# Editing a nanobody against a DUF4054 domain-containing protein

A methionine on a target helix lies against several nanobody side chains at once, at one edge of a mostly helical site. The target is a DUF4054 domain-containing protein from Oscillospiraceae. All structures and binding effects here are computed, and none is measured.

Target: MSLKNVTDRFLMLSGLGESDLKRWTPLCRDSLEYIESRLKNKDNSNENVCRISSAAAALAYYSYCLTTGTSGNPKRFKAGDIEIEQDYTQLTESAKALWLCEKEKISDLLKEEGFYFGRIIT

Starting nanobody: EVQLVESGGGLVQAGGSLRLFCAASGFTVSNHNMAWLRQAPGKRREWVALILRDGSTYYADSVKDRFTISRDNAKNTVSLQMNSLKPEDTAIYFCARFGGPRNFLWGQGTQVTVSS

Structure prediction before any mutation:
């Protein structure tokens, strides 16, 4: 149930479709399990479950951007009057910002050890 | 043609307010995650505010409680209301659409200058 909330939000963040879930559900699961292992309490209200799921989705999205960004080069090109810039560095930094905001929003639910250094999983 | 065009920038006194607008064409803003970023002289581009497809909003600590991102689905625009402006808010402000690498798009920007 919580995993479905994470995968739904991950698709919203990434712009991927349901056909991509088989490939990326393991990343979403790992991100959720990472956060859950660091929670003060295992029994959480519906509001807290939503916040936890949102943070897990943001972590999964950041991990996804790192995986896809490290495999490609930044690109620049023009389309009409607006420069369309495909920049993996900027995308990855934006995804990191989102994750850090979401992490801060659940900081009241997390153990006081202060940080999560887990590997970013492909 | 898919594009974003920012407007509403200008010169304003410290403590004042401005409202920026981002007009989208070629796609519907409510179907995408949208952002405002800014680049001050000599600095790297930084994020300012996000509005996700589901309506959730996020702000950088430096602008929290002063700036408000919103969208107007009828006009297909995203806006940034900027209150209590400070000289350090001086920058070129960019509207962006984000998601995966192929969905990233931004406009040419609008200048905001805050004088003391």
């Amino acid at each position: 149930m919580s995993l479905k909330n994470v995968t739904d939000r991950f698709l919203m963040l990434s712009g991927l479709g349901e056909s991509d879930l088989k490939r990326w559900t393991p990343l979403c699961r790992d991100s959720l399990e990472y956060i859950e292992s660091r929670l003060k309490n295992k029994d959480n209200s519906n509001e807290n479950v939503c916040r936890i799921s949102s943070a897990a989705a943001a972590l999964a999205y950041y991990s996804y951007c790192l995986t896809t960004g490290t495999s490609g080069n930044p690109k620049r090109f023009k389309a009409g009057d607006i420069e369309i810039e495909q920049d993996y560095t900027q995308l990855t930094e934006s995804a990191k910002a989102l994750w850090l905001c979401e992490k801060e929003k659940i900081s009241d639910l997390l153990k006081e050890e202060g940080f999560y250094f887990g590997r970013i999983i492909t | 043609e898919v594009q974003l065009v920012e407007s509403g920038g200008g010169l304003v006194q410290a403590g004042g307010s401005l409202r920026l607008f981002c007009a989208a064409s070629g796609f519907t803003v409510s179907n995408h995650n949208m952002a405002w970023l800014r680049q001050a002289p000599g600095k790297r581009r930084e994020w300012v505010a996000l509005i996700l497809r589901d309506g959730s909003t996020y702000y950088a600590d430096s602008v929290k409680d002063r700036f408000t991102i919103s969208r107007d689905n009828a006009k297909n625009t995203v806006s940034l209301q900027m209150n209590s402006l400070k000289p350090e808010d001086t920058a070129i402000y960019f509207c962006a659409r984000f998601g995966g690498p192929r969905n990233f798009l931004w406009g040419q920007g609008t200048q905001v200058t805050v004088s003391s």

Residues are numbered sequentially along each chain, without an antibody numbering scheme. The methionine is target M12, initially touched by binder L52, R53 and D54 in CDR2. CDR3 reaches target S14, Y61 and the stretch from Q86 to L91. Each variant is built on, and compared with, the current lead, which is at first the starting nanobody.

## Y58->R/F98->L

The Y58->R/F98->L variant is thought to bind the target less well. In the lead, binder Y58 in CDR2 hydrogen-bonds to target R9 and E102, while binder F98 in CDR3 grazes target Y61. The variant cannot be placed reliably, so either lost ring could be responsible.

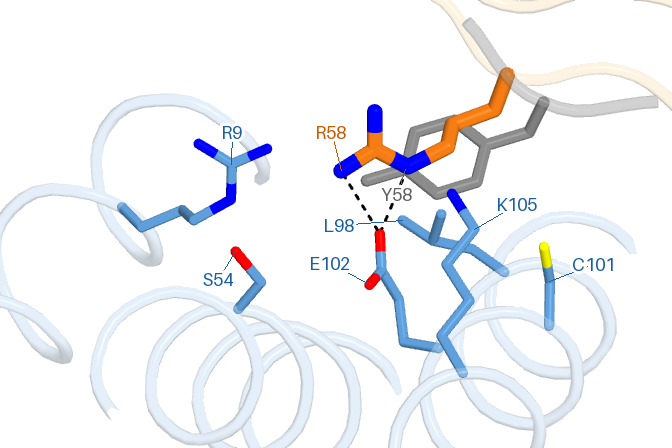
Y58->R near target R9, L98 and E102, with the old side chain gray, the new one orange and target residues blue. These views use one predicted model apiece and draw its polar contacts as dashes; the text goes by what most predictions agree on, which may be fewer bonds.

## L52->M/F104->W

Modelling L52->M/F104->W suggests poorer binding. Binder L52 rests against target M12 and L13, and binder F104 in CDR3 against target Q90. Both replacements stay hydrophobic but change shape, and no dependable pose shows which fits badly.

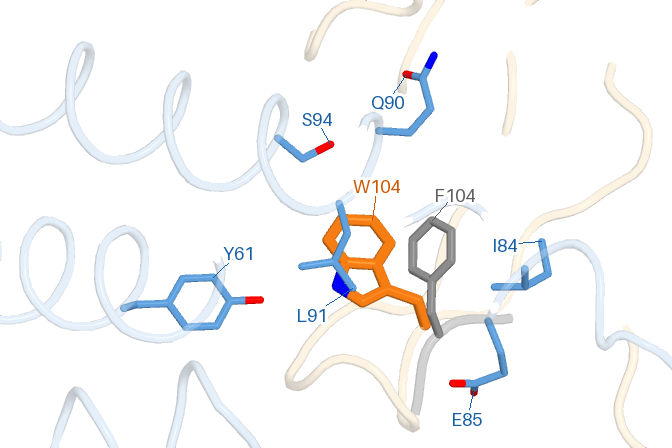
F104->W near target Q90, L91 and S94.

## R53->K/F98->W

Predicted affinity after R53->K/F98->W improves greatly, making this the current lead. Binder K53 touches target M12, as arginine did. Binder W98 lies against target Q90 and L91 and hydrogen-bonds to S94, where phenylalanine only brushed Y61.

The larger ring with its NH donor is the likelier cause, though it is not tested alone. Elsewhere, framework R45 gains a salt bridge to target D87, while binder G100 loses its backbone bond to target S14.

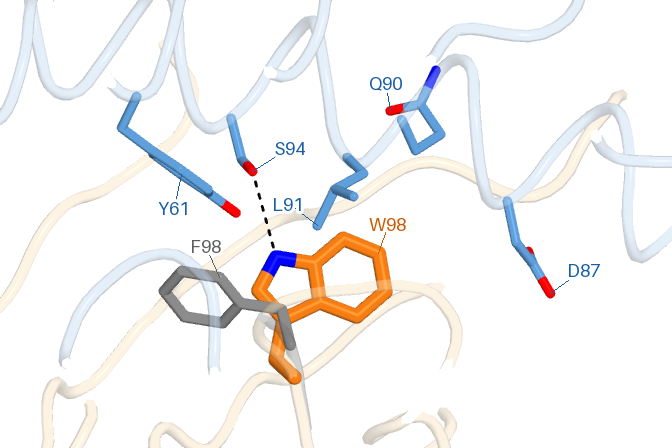
F98->W among target Y61, Q90, L91 and S94.

## D54->F/R102->K

The binder bearing D54->F/R102->K is predicted to engage the target far less tightly than the current lead. Phenylalanine cannot make binder D54's salt bridge with target R9, whereas binder R102 in CDR3 only skims target L16. The lost charge is the stronger suspect, but the variant's pose is uncertain.

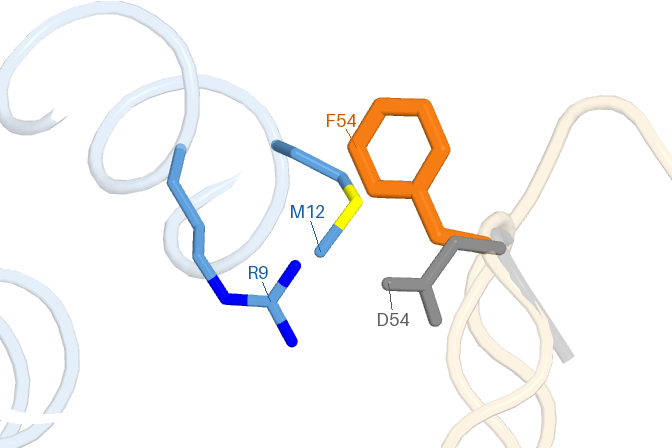
D54->F near target R9 and M12, overlaid on the earlier design's pose.

## G100->N

Upon G100->N, the complex is expected to form more readily, and the edit is kept. Binder G100 in CDR3 had only faint contact with target S14 and L91. Asparagine hydrogen-bonds to the S14 backbone, suggesting that a small polar side chain suits this spot. Framework contacts also rearrange: binder L37 and R45 now meet target Q90, and R45 gives up its salt bridge.

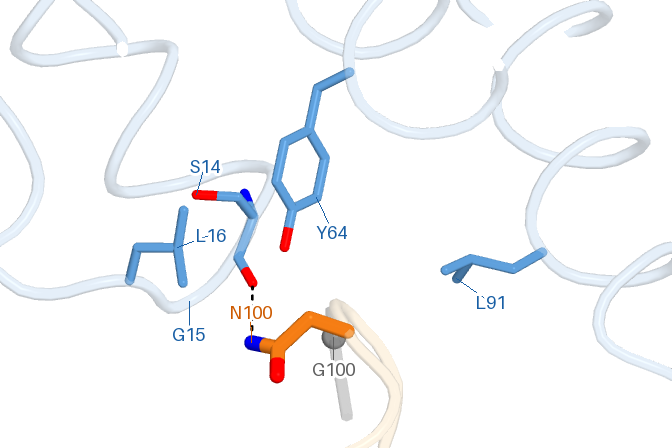
G100->N beside target S14, Y64 and L91.

## N33->G/K53->R

With N33->G/K53->R applied, predicted binding is enhanced, and both edits carry forward. Glycine gives up the hydrogen bonds from binder N33 in CDR1 to the backbone of target M12 and L13. The restored binder R53 still touches target M12 and adds a bond to the L11 backbone.

The pose shifts, with binder S56 bonding to target R9 and binder Y58 losing its bond to target E102. Removing a side chain may let the nanobody settle differently, but the two edits cannot be separated.

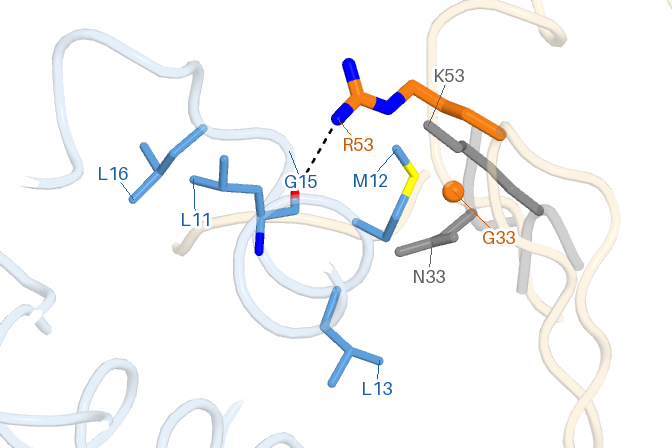
K53->R and N33->G near target L11, M12 and L13.

## G99->R/F104->M

The G99->R/F104->M variant is thought to bind far less well. Binder G99 in CDR3 bonds to target Y61 through its backbone, and binder F104 now covers target D87, Q90 and L91. Added bulk at the first or a missing ring at the second could matter, but no reliable pose emerges.

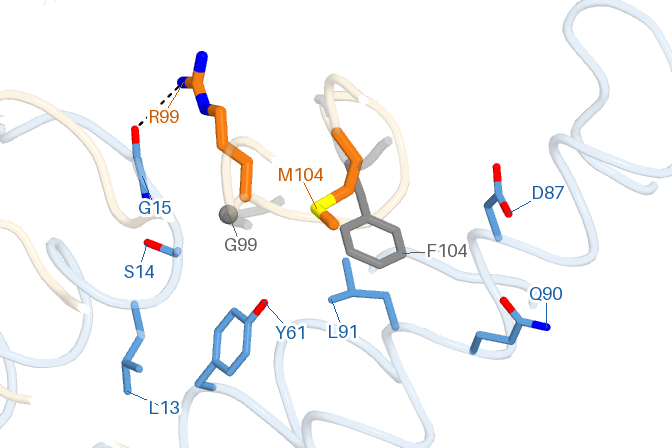
G99->R and F104->M near target Y61, D87, Q90 and L91.

## D54->F/S56->E

Modelling D54->F/S56->E suggests much poorer binding. Binder F54 keeps contact with target M12 but loses the salt bridge to R9, which binder E56 takes over in place of serine's hydrogen bond. Binder R53 also releases the target L11 backbone. Moving the negative charge along CDR2 apparently does not compensate.

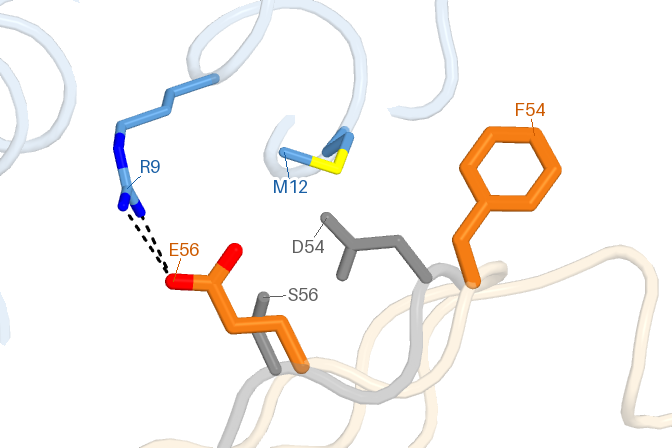
D54->F and S56->E beside target R9 and M12.

## Y58->A

Predicted affinity after Y58->A is reduced. Binder Y58 lies against target L98 and E102, whereas alanine scarcely reaches L98. The salt bridge from binder D54 and a bond from binder N100 to target S14 also disappear, so the tyrosine may steady the wider interface.

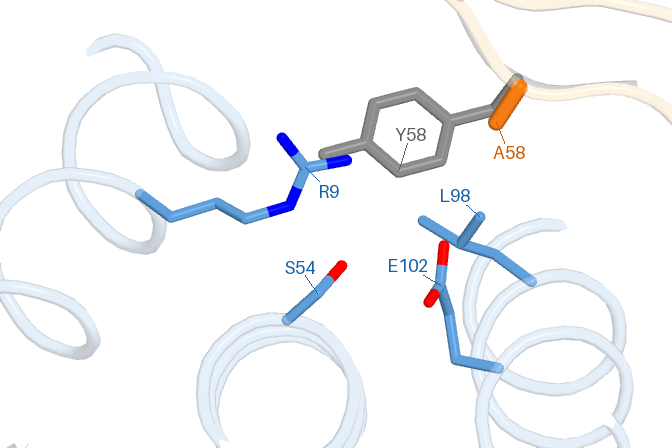
Y58->A facing target L98 and E102.

## R53->W/G99->L

The binder bearing R53->W/G99->L is predicted to hold the target far more loosely than the current lead. Tryptophan replaces the flexible arginine that bonds to the target L11 backbone, and leucine adds bulk near target Y61. Without a trustworthy pose, neither can be singled out.

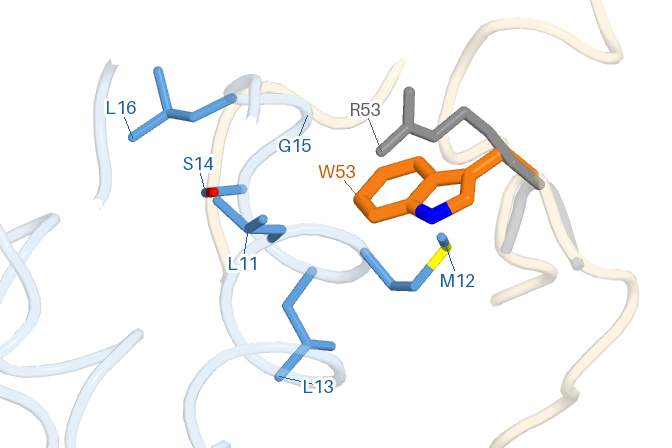
R53->W near target L11 and M12, overlaid on the earlier design's pose.

## L50->M

Upon L50->M, the complex is expected to form much less readily. At this CDR2 position, both side chains only graze target L13 and L98, so the direct contacts do not explain the drop. The effect may be indirect, since binder W98 loses a bond to the target L13 backbone and binder P101 leaves target Y64.

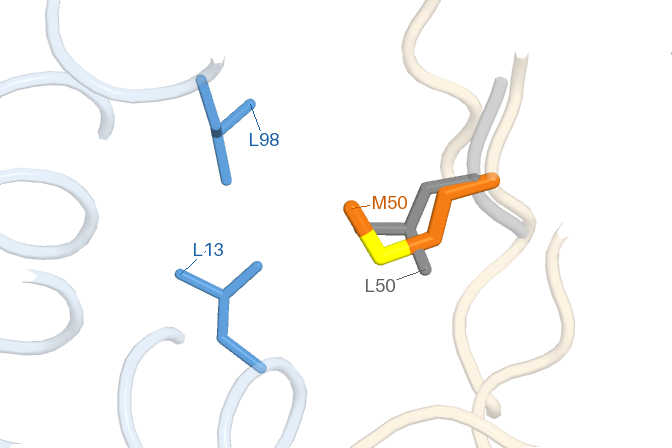
L50->M near target L13 and L98.

## L52->M/G99->F

With L52->M/G99->F applied, predicted binding is sharply reduced. Methionine replaces the branched leucine against target M12 and L13, and a ring replaces the glycine bonded to target Y61. Either could disturb a close fit, but the variant's placement is unresolved.

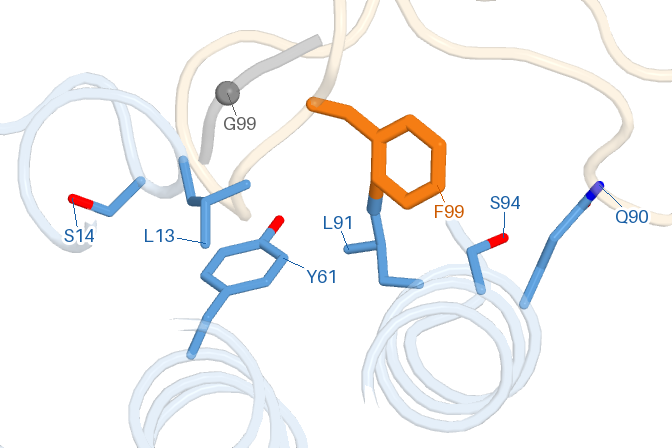
G99->F near target L13, S14 and Y61.

## Y58->L

The Y58->L variant is thought to bind far less well. Leucine still touches target L98 but no longer E102. The pose shifts, and binder D54 and S56 both lose target R9. Hydrophobic contact alone seems unable to replace tyrosine, although the contacts do not explain why leucine fares worse than alanine.

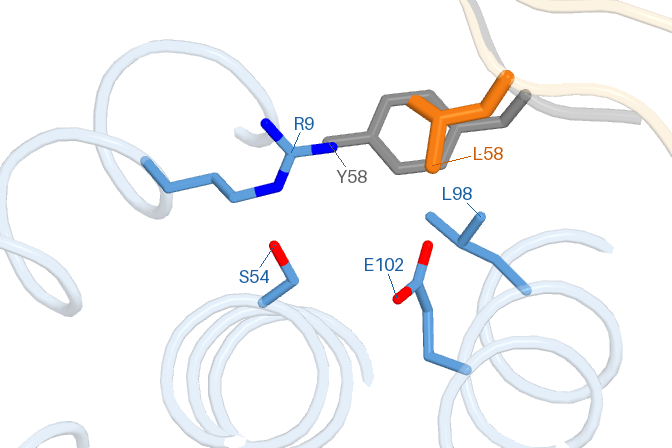
Y58->L near target R9, L98 and E102.

## L50->V/N100->L

Modelling L50->V/N100->L suggests much poorer binding, with no settled pose. Binder N100 bonds to the target S14 backbone and rests against Y64, and leucine has no side-chain group for such a bond. Shortening binder L50 near target L13 and L98 may also contribute.

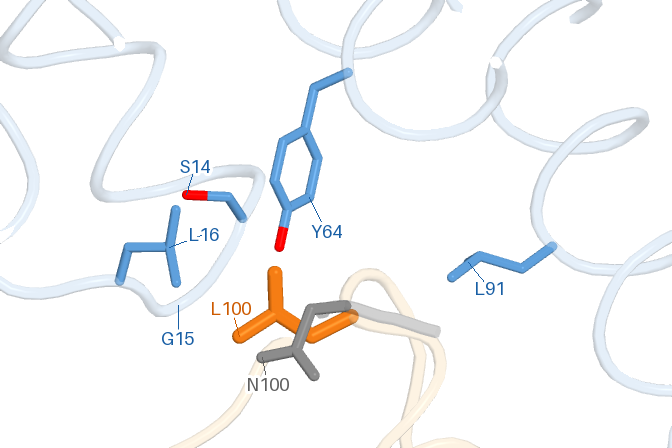
N100->L near target S14 and Y64, overlaid on the earlier design's pose.

## R53->H/Y58->M

Predicted affinity after R53->H/Y58->M falls steeply, and the pose is uncertain. Histidine may be too short to copy arginine's bond to target L11, while methionine removes the ring against target L98 and E102.

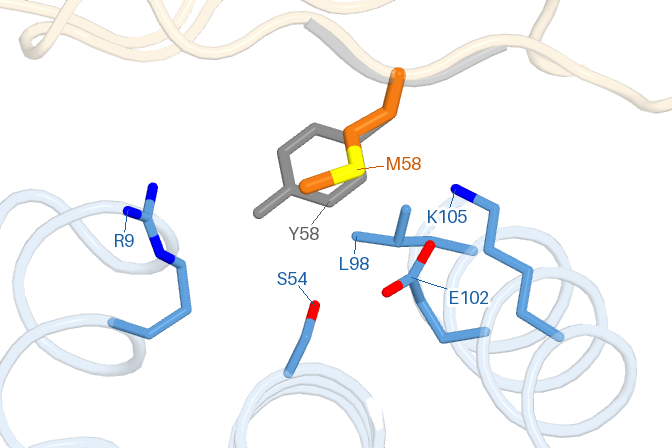
Y58->M near target L98 and E102, overlaid on the earlier design's pose.

## D54->Y/G99->N

The binder bearing D54->Y/G99->N is predicted to engage far less tightly than the current lead. Tyrosine removes the charge paired with target R9, and asparagine introduces a side chain near target Y61. No credible pose separates their effects.

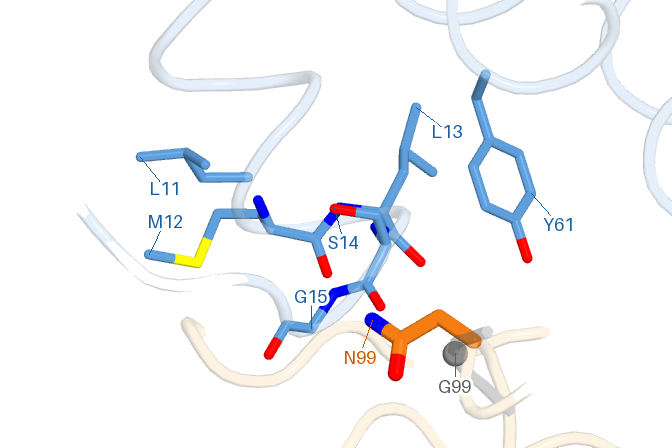
G99->N near target S14 and Y61, overlaid on the earlier design's pose.

## G99->Y

Upon G99->Y, the complex is expected to form much less readily. Binder Y99 keeps the backbone bond to target Y61 and even adds contact with G15. However, binder R53 and N100 lose bonds to the target backbone, and binder P101 loses target Y64. This single edit suggests that a side chain here unseats its neighbours, which fits every other replacement of G99.

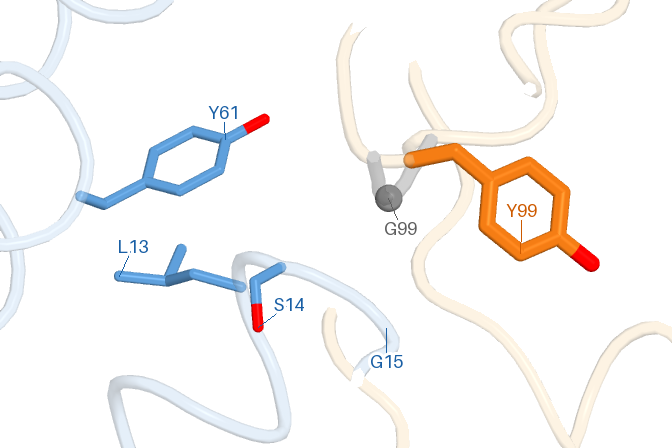
G99->Y beside target G15 and Y61.

## D54->V/F104->I

With D54->V/F104->I applied, predicted binding is greatly reduced. Valine cannot pair with target R9, and isoleucine offers a smaller surface to target D87, Q90 and L91. Both are plausible causes, since no firm pose is available.

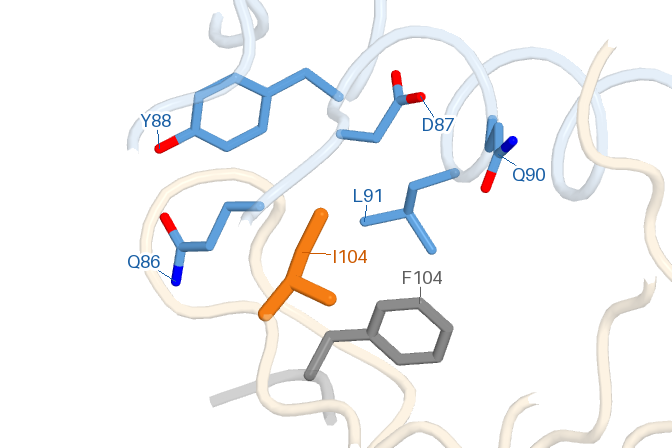
F104->I near target D87, Q90 and L91.

## L50->E/L52->K

The L50->E/L52->K variant is thought to bind far less well. Two CDR2 leucines facing target M12, L13 and L98 become charged. Burying charges against these nonpolar residues would probably be costly, though the pose is too uncertain to show it.

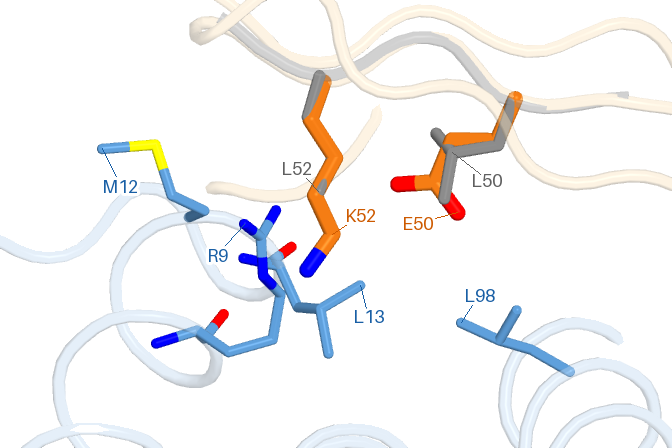
L52->K and L50->E near target M12, L13 and L98, overlaid on the earlier design's pose.

## The resulting design

The best design overall carries N33->G/F98->W/G100->N, with arginine restored at binder position 53. It is predicted to bind far better than the start, and its interface is modelled with confidence.

Final nanobody: EVQLVESGGGLVQAGGSLRLFCAASGFTVSNHGMAWLRQAPGKRREWVALILRDGSTYYADSVKDRFTISRDNAKNTVSLQMNSLKPEDTAIYFCARWGNPRNFLWGQGTQVTVSS

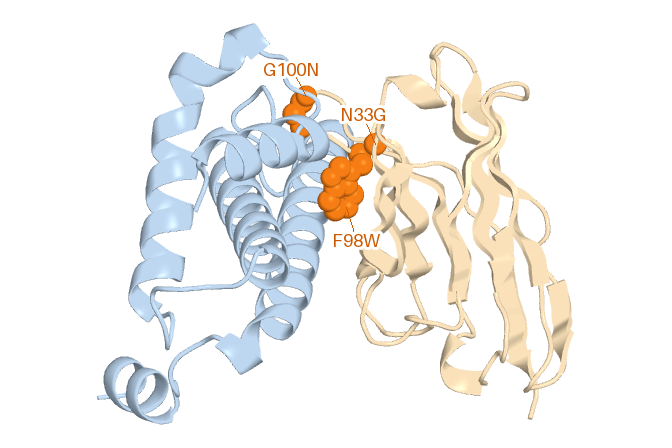
The whole final complex, with the target pale blue, the binder pale orange and side chains that differ from the start as orange spheres.

## What this target wants from a binder

In CDR3, the predictions favor tryptophan at binder position 98, where it finally lies against target Y61, L91 and S94 and bonds to Y61 and the L13 backbone. Glycine at 99 keeps the loop compact, and asparagine at 100 bonds to the target S14 backbone. Binder P101 covers target Y64 and L91, while binder F104 and framework L37, R45 and W106 surround target Q90.

In CDR2, they favor leucines at 50 and 52, arginine at 53 for the target L11 backbone, aspartate at 54 for target R9, and tyrosine at 58 against target L98 and E102. Glycine at 33 in CDR1 is favored together with R53. The evidence for binder positions 33, 52, 53, 54, 98 and 104 comes only from paired edits, so it is less certain.

The predictions argue against adding a side chain at binder position 99, removing the charge at 54, replacing the ring at 58 or 104, and placing charges against the target's hydrophobic patch. Even methionine for binder L50 is disfavored, so a lightly contacting residue is not necessarily free to change.